# Reshaping a nanobody against a Rickettsiella DUF2750 protein

A phenylalanine sits on a strand of this target, near a cluster of acidic side chains. It belongs to a DUF2750 domain-containing protein from Rickettsiella, and the binder facing it was a nanobody. Nothing here was measured: every structure and outcome was computed.

Target sequence: MIVKCNKIISPVTKEDLGDKSLWLVKGNKYVILALDWSSKDGIEAYIQTEHYKEPRFISLNGFEFISQMIPSSWAIKIQELGDEKIITMLPASWSHDGFFEDVENQELKAIELFNKEVEQIYREESII

Starting nanobody: QVQLVESGGGLVQAGDSLRVSCAGSGFDLSSYTVGWFRQAPGKEREFVASIRNTLFIFYADSVRGRFTISRDNAESMMYLQMNSLKPEDTAVYYCAAAGKSNVPAKPIEEVDYWGQGTQVTVSS

A model of the two together, with the target as the first chain:
Amino acid sequence: MIVKCNKIISPVTKEDLGDKSLWLVKGNKYVILALDWSSKDGIEAYIQTEHYKEPRFISLNGFEFISQMIPSSWAIKIQELGDEKIITMLPASWSHDGFFEDVENQELKAIELFNKEVEQIYREESII
Amino acid sequence: QVQLVESGGGLVQAGDSLRVSCAGSGFDLSSYTVGWFRQAPGKEREFVASIRNTLFIFYADSVRGRFTISRDNAESMMYLQMNSLKPEDTAVYYCAAAGKSNVPAKPIEEVDYWGQGTQVTVSS
């Protein structure tokens, strides 16, 4: 999946921030590594943003889909946090509790699985 | 007006448990990655734990296995359950909130809102 940034919308205030972002550039395209949906916040994408190597979640408000191809490695995880339902689509190898903590803590197997899936997703979109 | 309010701090003995809470006022915490930091006297503020959802929960090495972070988005609340407390856990505990695009909420310079802090004192 590939999205294009048409507007930079604050996830909190819902306002158009113009060109004021540390993470996003209007007109740039971003590869989606994972998707979240929540009943409260709508759709958010896990992407590698401008100026940061580590991916982060970005609201897709103000974005346009360029490619809607589903990465072959994705599975669905459903969560409930109080009255909020969350649907996450991400590589199956990332879907166990503690995986992202292990990546953050530089655990070798977690890093290898993380990088493998990132490379596979980029390759499927013909970027690398 | 956006405000984070901590509660539940106090004086306990080593080995005891304590639960601290954080409430959001003037905004919905469910739109944030939320976490806890602490500051002992004469030390820098340090990361303790953060939560976005069950996939994105992080702990400092010094508290992993003893502390549990959780959130209730319906009540706009976050909790830190602290078990097997040690004198080294004595600190002011701060609630922190960062926009959901900041995962995890580890860098202090990326925190959007801080609470006033609650004192936790663990006597030996």

Residues are numbered sequentially along each chain, without an antibody numbering scheme. All substitutions were in the nanobody's binding loops, CDR1 to CDR3. Each step was built on and compared with the best design so far, called the reference.

## Step 1: Leu55Gly and Lys100Ile

With Leu55Gly and Lys100Ile introduced, predicted affinity fell sharply. Leu55 in CDR2 had nestled against target Lys77, Thr88, Leu90 and Ser95, while Lys100 in CDR3 formed a salt bridge with target Asp41. The variant could not be placed reliably, and either the lost bulk or the lost charge could have been responsible.

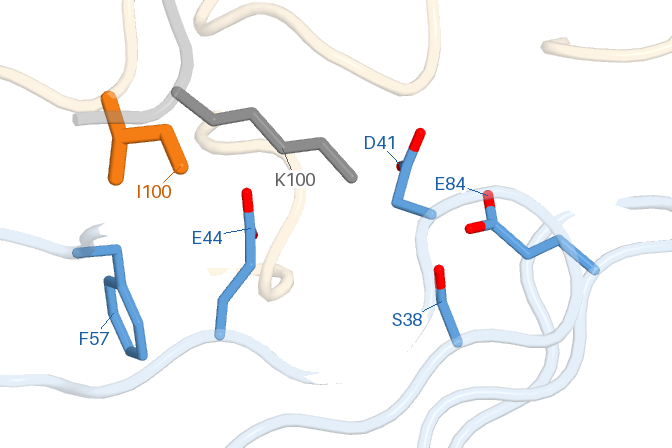
Lys100Ile laid onto the earlier pose near target Asp41 and Glu44, with the old side chain gray, the new one orange and target residues blue. Only one of the repeated predictions is pictured each time, with dashes for its possible hydrogen bonds; the discussion ignores those that don't recur across predictions.

## Step 2: Phe56Ile

Phe56Ile registered a large drop in predicted affinity. This CDR2 ring had sat among target Tyr46, Phe57 and Phe100, and without it no dependable pose emerged. Isoleucine is also hydrophobic, so the aromatic cluster probably needed the size and flat face of a ring.

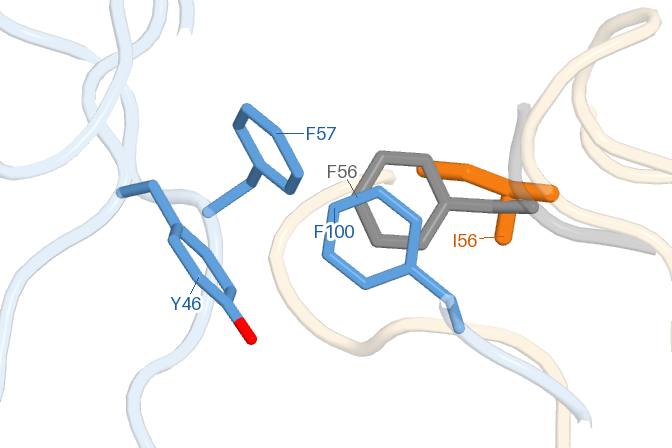
Phe56Ile with target Tyr46, Phe57 and Phe100.

## Step 3: Lys100Leu, Asn102Trp and Lys106Asn

For Lys100Leu, Asn102Trp and Lys106Asn, the model expected binding to fall steeply. The CDR3 lysines had paired with target Asp41 and Glu104, respectively, whereas Asn102 only grazed target Arg56. The pose became uncertain. Removing positive charge opposite an acidic surface was a plausible cause, though the bulky tryptophan may have contributed.

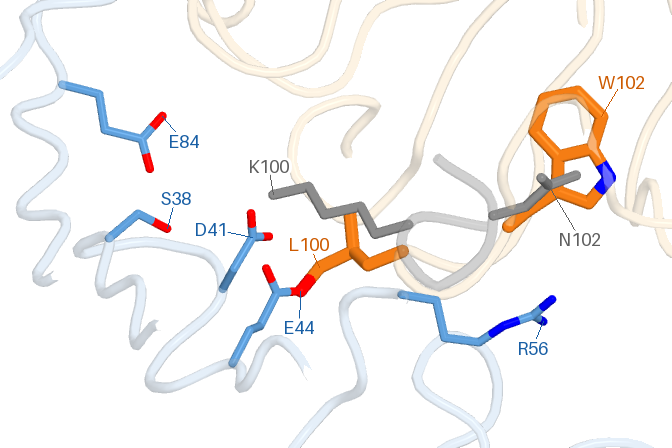
Lys100Leu and Asn102Trp with target Asp41, Glu44 and Arg56.

## Step 4: Phe58Ile, Lys100Ser and Glu110Asp

Set against the reference, the Phe58Ile, Lys100Ser and Glu110Asp variant came out far behind in predicted affinity. Ile58 in CDR2 still met target Phe100, Glu101 and Glu104, and Asp110 in CDR3 kept the salt bridge to target Arg56. Ser100 hydrogen-bonded to target Glu44 but gave up the bridge to Asp41. All three side chains were smaller, so similar contacts may have concealed a looser fit.

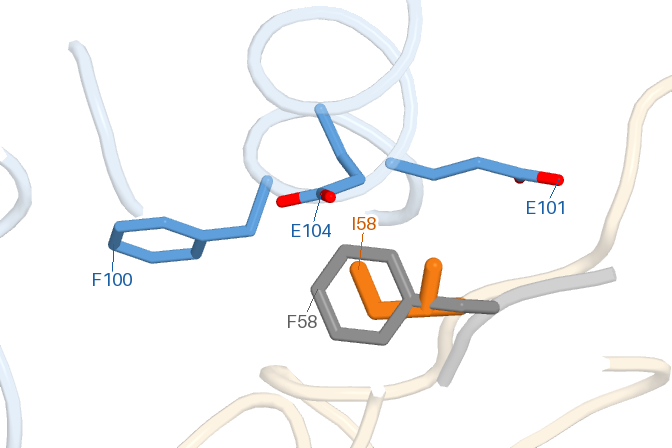
Phe58Ile with target Phe100, Glu101 and Glu104.

## Step 5: Asn102Tyr

With Asn102Tyr introduced, predicted affinity held about steady, and the reference stayed. Asparagine had brushed target Arg56, and tyrosine merely brushed Arg56 and Phe57. This CDR3 position seemed to have room for a ring but little to offer it.

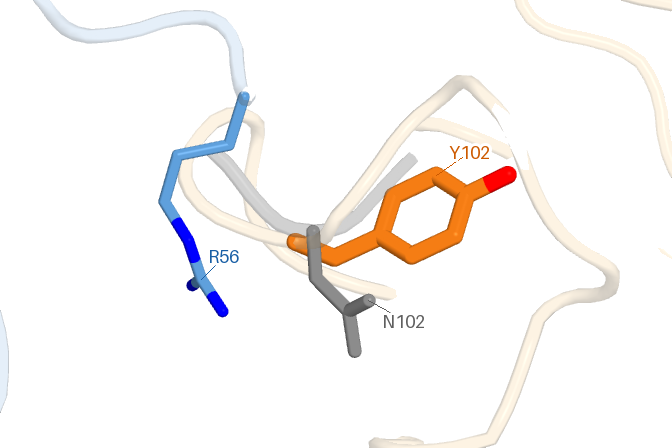
Asn102Tyr with target Arg56.

## Step 6: Asp28Glu and Leu55Arg

Asp28Glu with Leu55Arg brought a steep decline in modelled affinity. Asp28 in CDR1 had only skimmed target Lys40, while Leu55 filled a partly hydrophobic patch. No reliable complex formed in the model. A long, charged arginine beside target Lys77 looked the likelier problem, although it was not tested alone.

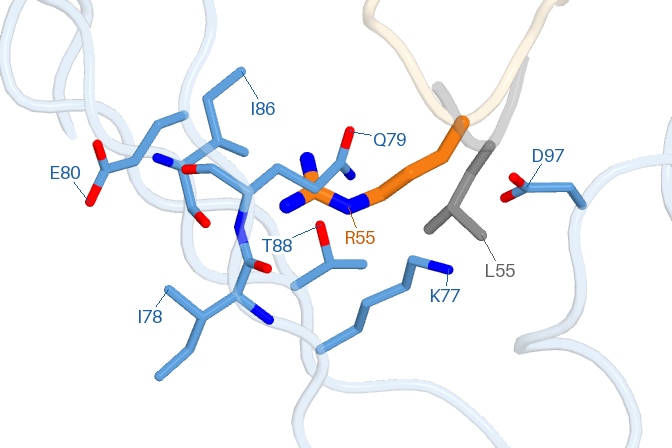
Leu55Arg laid onto the earlier pose near target Lys77, Gln79 and Thr88.

## Step 7: Asp28Gln, Ser30Tyr and Arg52Ile

For Asp28Gln, Ser30Tyr and Arg52Ile, the model expected binding to fall. In CDR1, Gln28 made no lasting contact, while Tyr30 rested against target Lys40, Asp41 and Glu84, which serine had scarcely reached. In CDR2, Ile52 kept arginine's contact with target Phe57 but lost its salt bridges to Asp36 and Glu44. That loss may have outweighed the added packing.

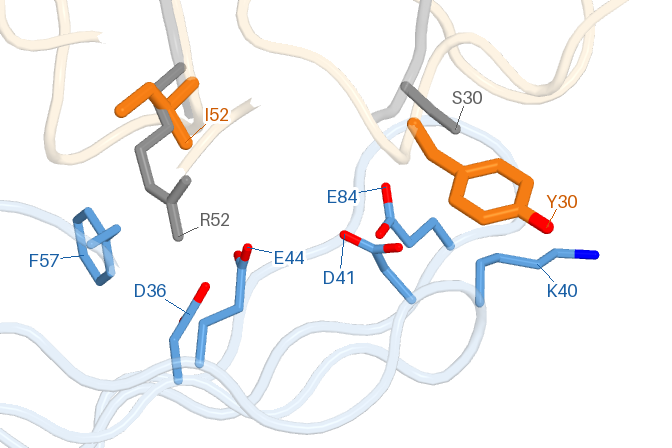
Ser30Tyr and Arg52Ile with target Asp36, Lys40, Asp41, Glu44, Phe57 and Glu84.

## Step 8: Arg52Leu, Thr54Asp and Glu110Arg

The predicted affinity of the Arg52Leu, Thr54Asp and Glu110Arg variant came out well behind the reference. Besides removing Arg52's salt bridges, the substitutions replaced a CDR2 threonine that hydrogen-bonded to target Gln79 and put a positive charge where Glu110 had paired with target Arg56. The pose was unresolved, and any of these could have mattered.

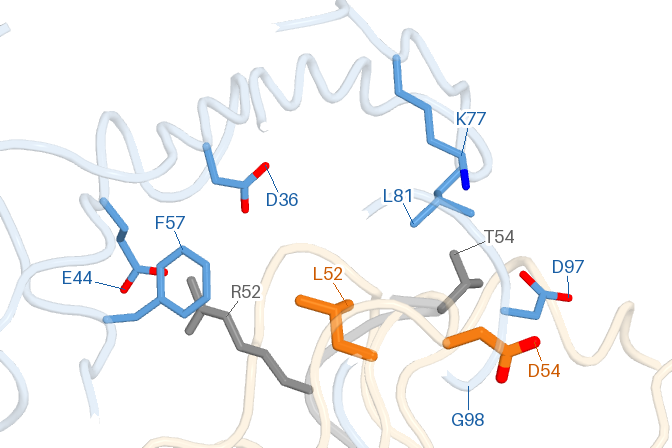
Thr54Asp and Arg52Leu with target Asp36, Glu44, Phe57 and Lys77.

## Step 9: Arg52Met, Lys100Tyr and Asn102Asp

With Arg52Met, Lys100Tyr and Asn102Asp introduced, predicted affinity plunged. Arg52 and Lys100 had together answered target Asp36, Asp41 and Glu44. The variant removed their charges, added an acid at the edge of the interface and had no trustworthy pose, suggesting an electrostatic mismatch.

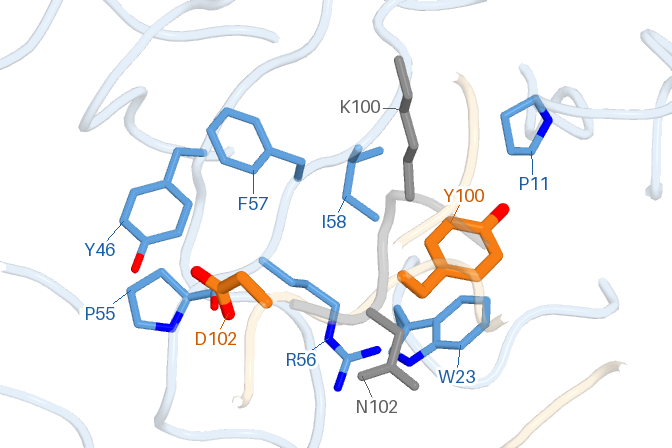
Lys100Tyr and Asn102Asp laid onto the earlier pose near target Trp23, Arg56 and Phe57.

## Step 10: Ser31Thr, Arg52Lys and Tyr59Phe

Ser31Thr, Arg52Lys and Tyr59Phe together were marked down heavily in predicted affinity. Ser31 in CDR1 had hydrogen-bonded to target Asp41, and Tyr59 in CDR2 reached target Glu101 through a backbone hydrogen bond, which phenylalanine could in principle keep. Yet these conservative changes left the docking uncertain. Lysine may have been unable to span target Asp36 and Glu44 as arginine's broad tip did.

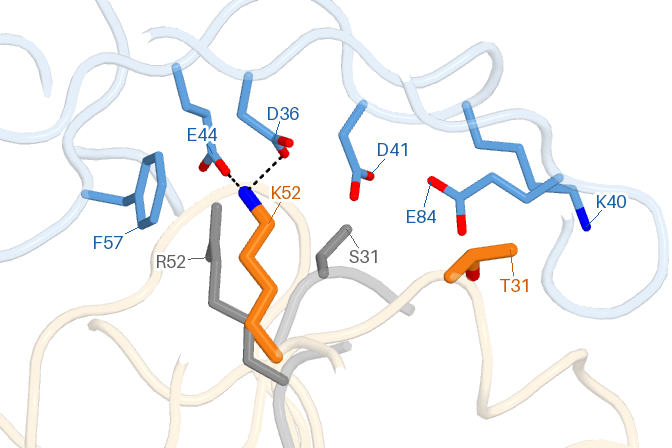
Arg52Lys and Ser31Thr with target Asp36, Asp41, Glu44 and Phe57.

## Step 11: Leu55Tyr and Ser101Tyr

For Leu55Tyr and Ser101Tyr, the model expected much weaker binding. Leu55 already lay against target Thr88 and Leu90, and Ser101 in CDR3 lightly touched target Trp23, Arg56, Phe57 and Ile58. The variant found no convincing placement, perhaps because a tyrosine crowded one site or both.

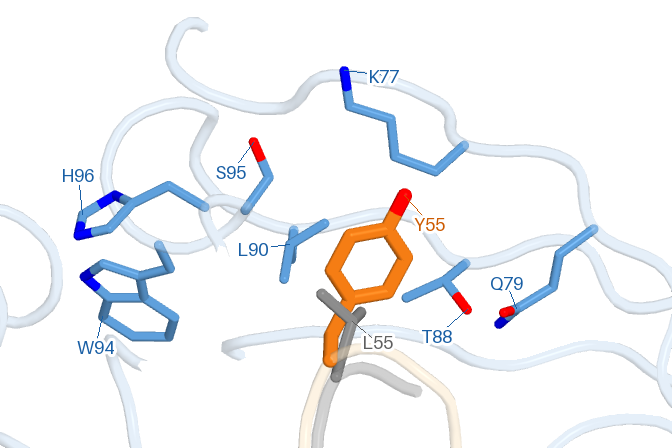
Leu55Tyr with target Lys77, Thr88, Leu90 and Ser95.

## Step 12: Arg52Ile

Against the reference, Arg52Ile alone came out far behind in predicted affinity. Arginine's links to target Asp36, Glu44 and Phe57 gave way to a faint touch on Leu81. Binder Lys100 picked up a salt bridge to target Glu44, apparently too little to compensate. This isolated Arg52's importance, and the milder loss in step 7 hinted that the CDR1 changes there had cushioned it.

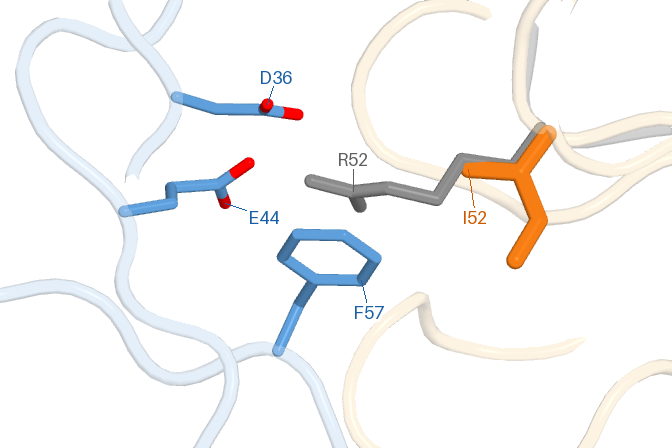
Arg52Ile with target Asp36, Glu44 and Phe57.

## Step 13: Ser31Arg, Tyr32Arg and Leu55Ile

With Ser31Arg, Tyr32Arg and Leu55Ile introduced, predicted affinity dropped a long way. In CDR1, Ser31 had bonded to target Asp41 and Tyr32 had leaned on target Val12. The model could not settle on a pose. Adjacent arginines may have been too bulky, or isoleucine's branching may have suited the leucine's patch poorly.

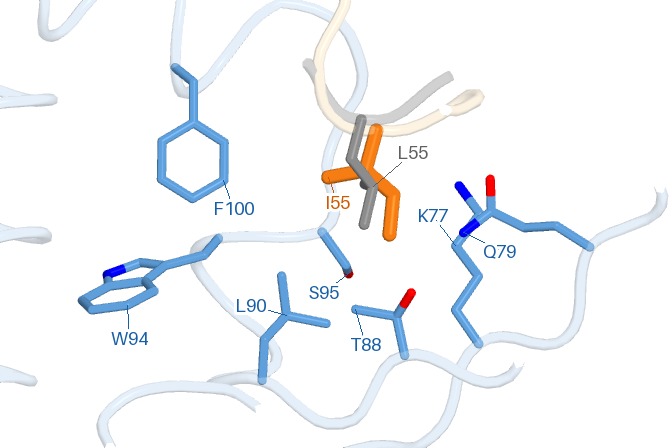
Leu55Ile with target Lys77, Thr88, Leu90 and Ser95.

## Step 14: Asn102Val, Pro107Lys and Asp112Leu

Asn102Val, Pro107Lys and Asp112Leu registered a rise in predicted affinity and were carried into a new reference. Of these CDR3 residues, Val102 and Lys107 made no persistent contact, and Leu112 just reached target Val12. Binder Pro104, however, now lay against target Glu104. The contacts explained little, though a shifted loop or a more positive net charge may have helped.

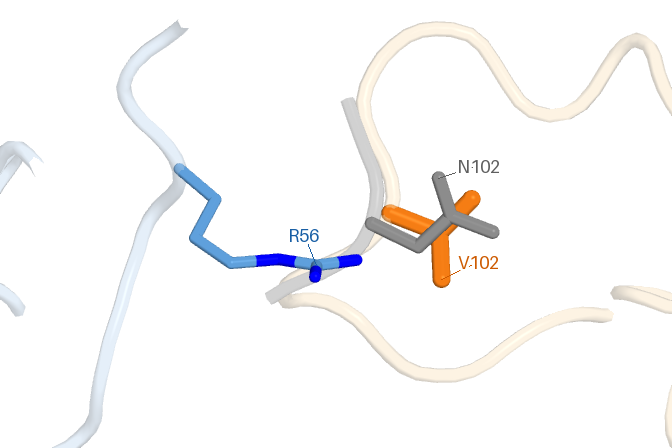
Asn102Val with target Arg56.

## Step 15: Pro104Ile

For Pro104Ile, the model expected binding to rise, and the variant became the reference. Isoleucine met target Glu104 as proline had, but nearby binder Ser101 gained a backbone-to-backbone hydrogen bond with target Phe57, and binder Val103 settled against that residue. Binder Leu55 also reached target Gln79. Releasing proline's backbone constraint probably let CDR3 lie closer to the target strand.

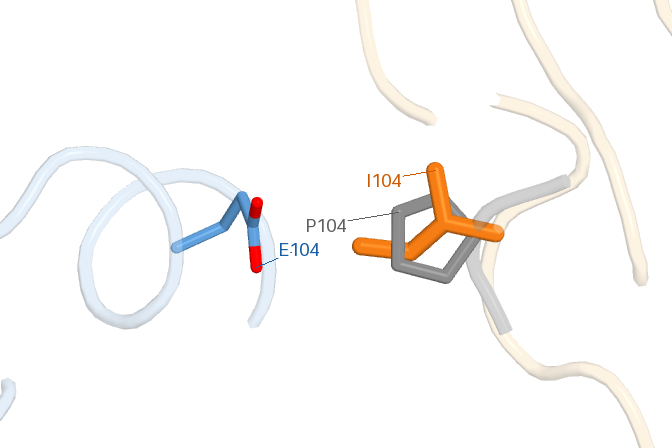
Pro104Ile with target Glu104.

## Step 16: Ser31Thr and Val103Pro

The Ser31Thr and Val103Pro variant came out ahead in predicted affinity and replaced the reference. Thr31 traded serine's hydrogen bond to target Asp41 for a glancing contact. Pro103 extended valine's contact with target Phe57 to Arg56, and binder Ser101 now pressed against target Trp23. Proline may have steadied the loop, but neither substitution was tested alone.

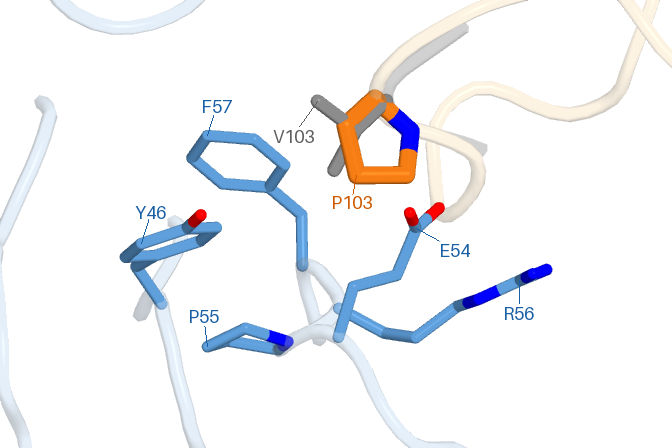
Val103Pro with target Tyr46, Pro55, Arg56 and Phe57.

## Step 17: Phe58Pro and Ile104Ala

With Phe58Pro and Ile104Ala introduced, predicted affinity fell heavily. Phe58 had covered the target's helical Phe100, Glu101 and Glu104, with Ile104 also against Glu104. No credible pose remained. Both substitutions stripped surface from the same patch, and proline may also have distorted the CDR2 backbone.

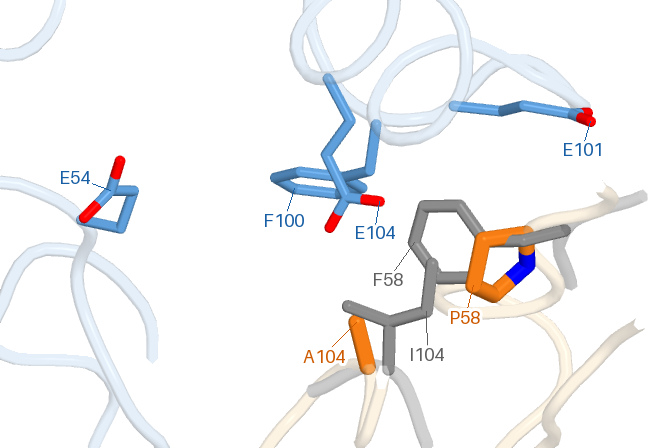
Phe58Pro and Ile104Ala with target Phe100, Glu101 and Glu104.

## Step 18: Ser30Gly, Asn53Thr and Phe56Thr

Ser30Gly, Asn53Thr and Phe56Thr produced a large loss of modelled affinity. In the reference, Ser30 hydrogen-bonded to target Lys40, Asn53 in CDR2 lay against target Gln79, and Phe56 occupied the aromatic cluster. The variant's placement was unreliable. Given step 2, losing the ring could have been enough.

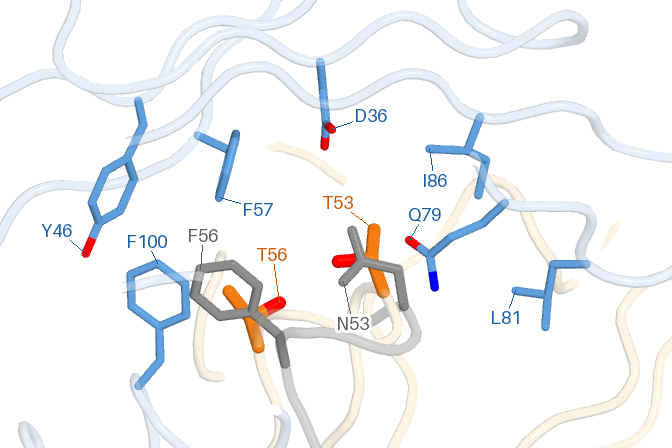
Phe56Thr and Asn53Thr with target Tyr46, Phe57, Gln79 and Phe100.

## What this target wants

The best design came from step 16 and carried Ser31Thr, Asn102Val, Val103Pro, Pro104Ile, Pro107Lys and Asp112Leu. Its interface was modelled confidently, and its predicted binding was far better than the starting nanobody's.

Final nanobody: QVQLVESGGGLVQAGDSLRVSCAGSGFDLSTYTVGWFRQAPGKEREFVASIRNTLFIFYADSVRGRFTISRDNAESMMYLQMNSLKPEDTAVYYCAAAGKSVPIAKKIEEVLYWGQGTQVTVSS

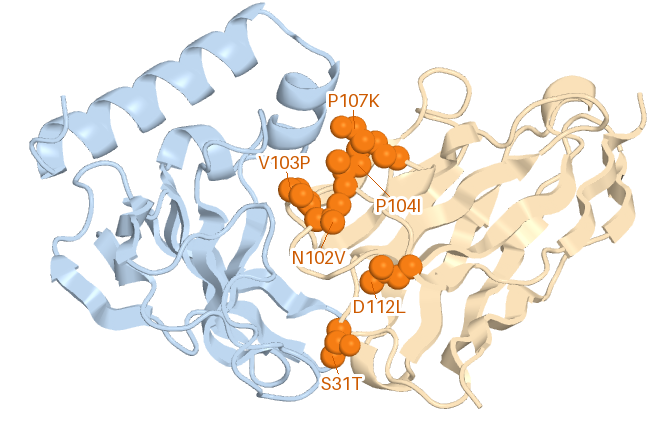
The final complex, with the target pale blue, the binder pale orange and side chains that differ from the start as orange spheres.

The predictions favored keeping the binder's CDR2 intact. The firmest evidence was for arginine at 52, bridging target Asp36 and Glu44, and an aromatic ring at 56, among target Tyr46, Phe57 and Phe100. Every variant that altered binder Leu55 or Phe58 also fared badly, though always with other substitutions present.

Around that core, the favored designs matched charges: binder Lys100 to target Asp41, Lys106 to Glu104, Glu110 to Arg56, and framework Arg64 to Glu101. Binder Thr54 kept its hydrogen bonding to target Gln79.

The room for predicted improvement lay mainly in CDR3, with isoleucine at 104 and, alongside Thr31, proline at 103 bringing the loop against target Arg56 and Phe57. Position 102 was tolerant. The predictions argued against shrinking the CDR2 aromatics, neutralizing the basic residues that face the target's acids, or assuming that a chemically similar side chain would fit the core.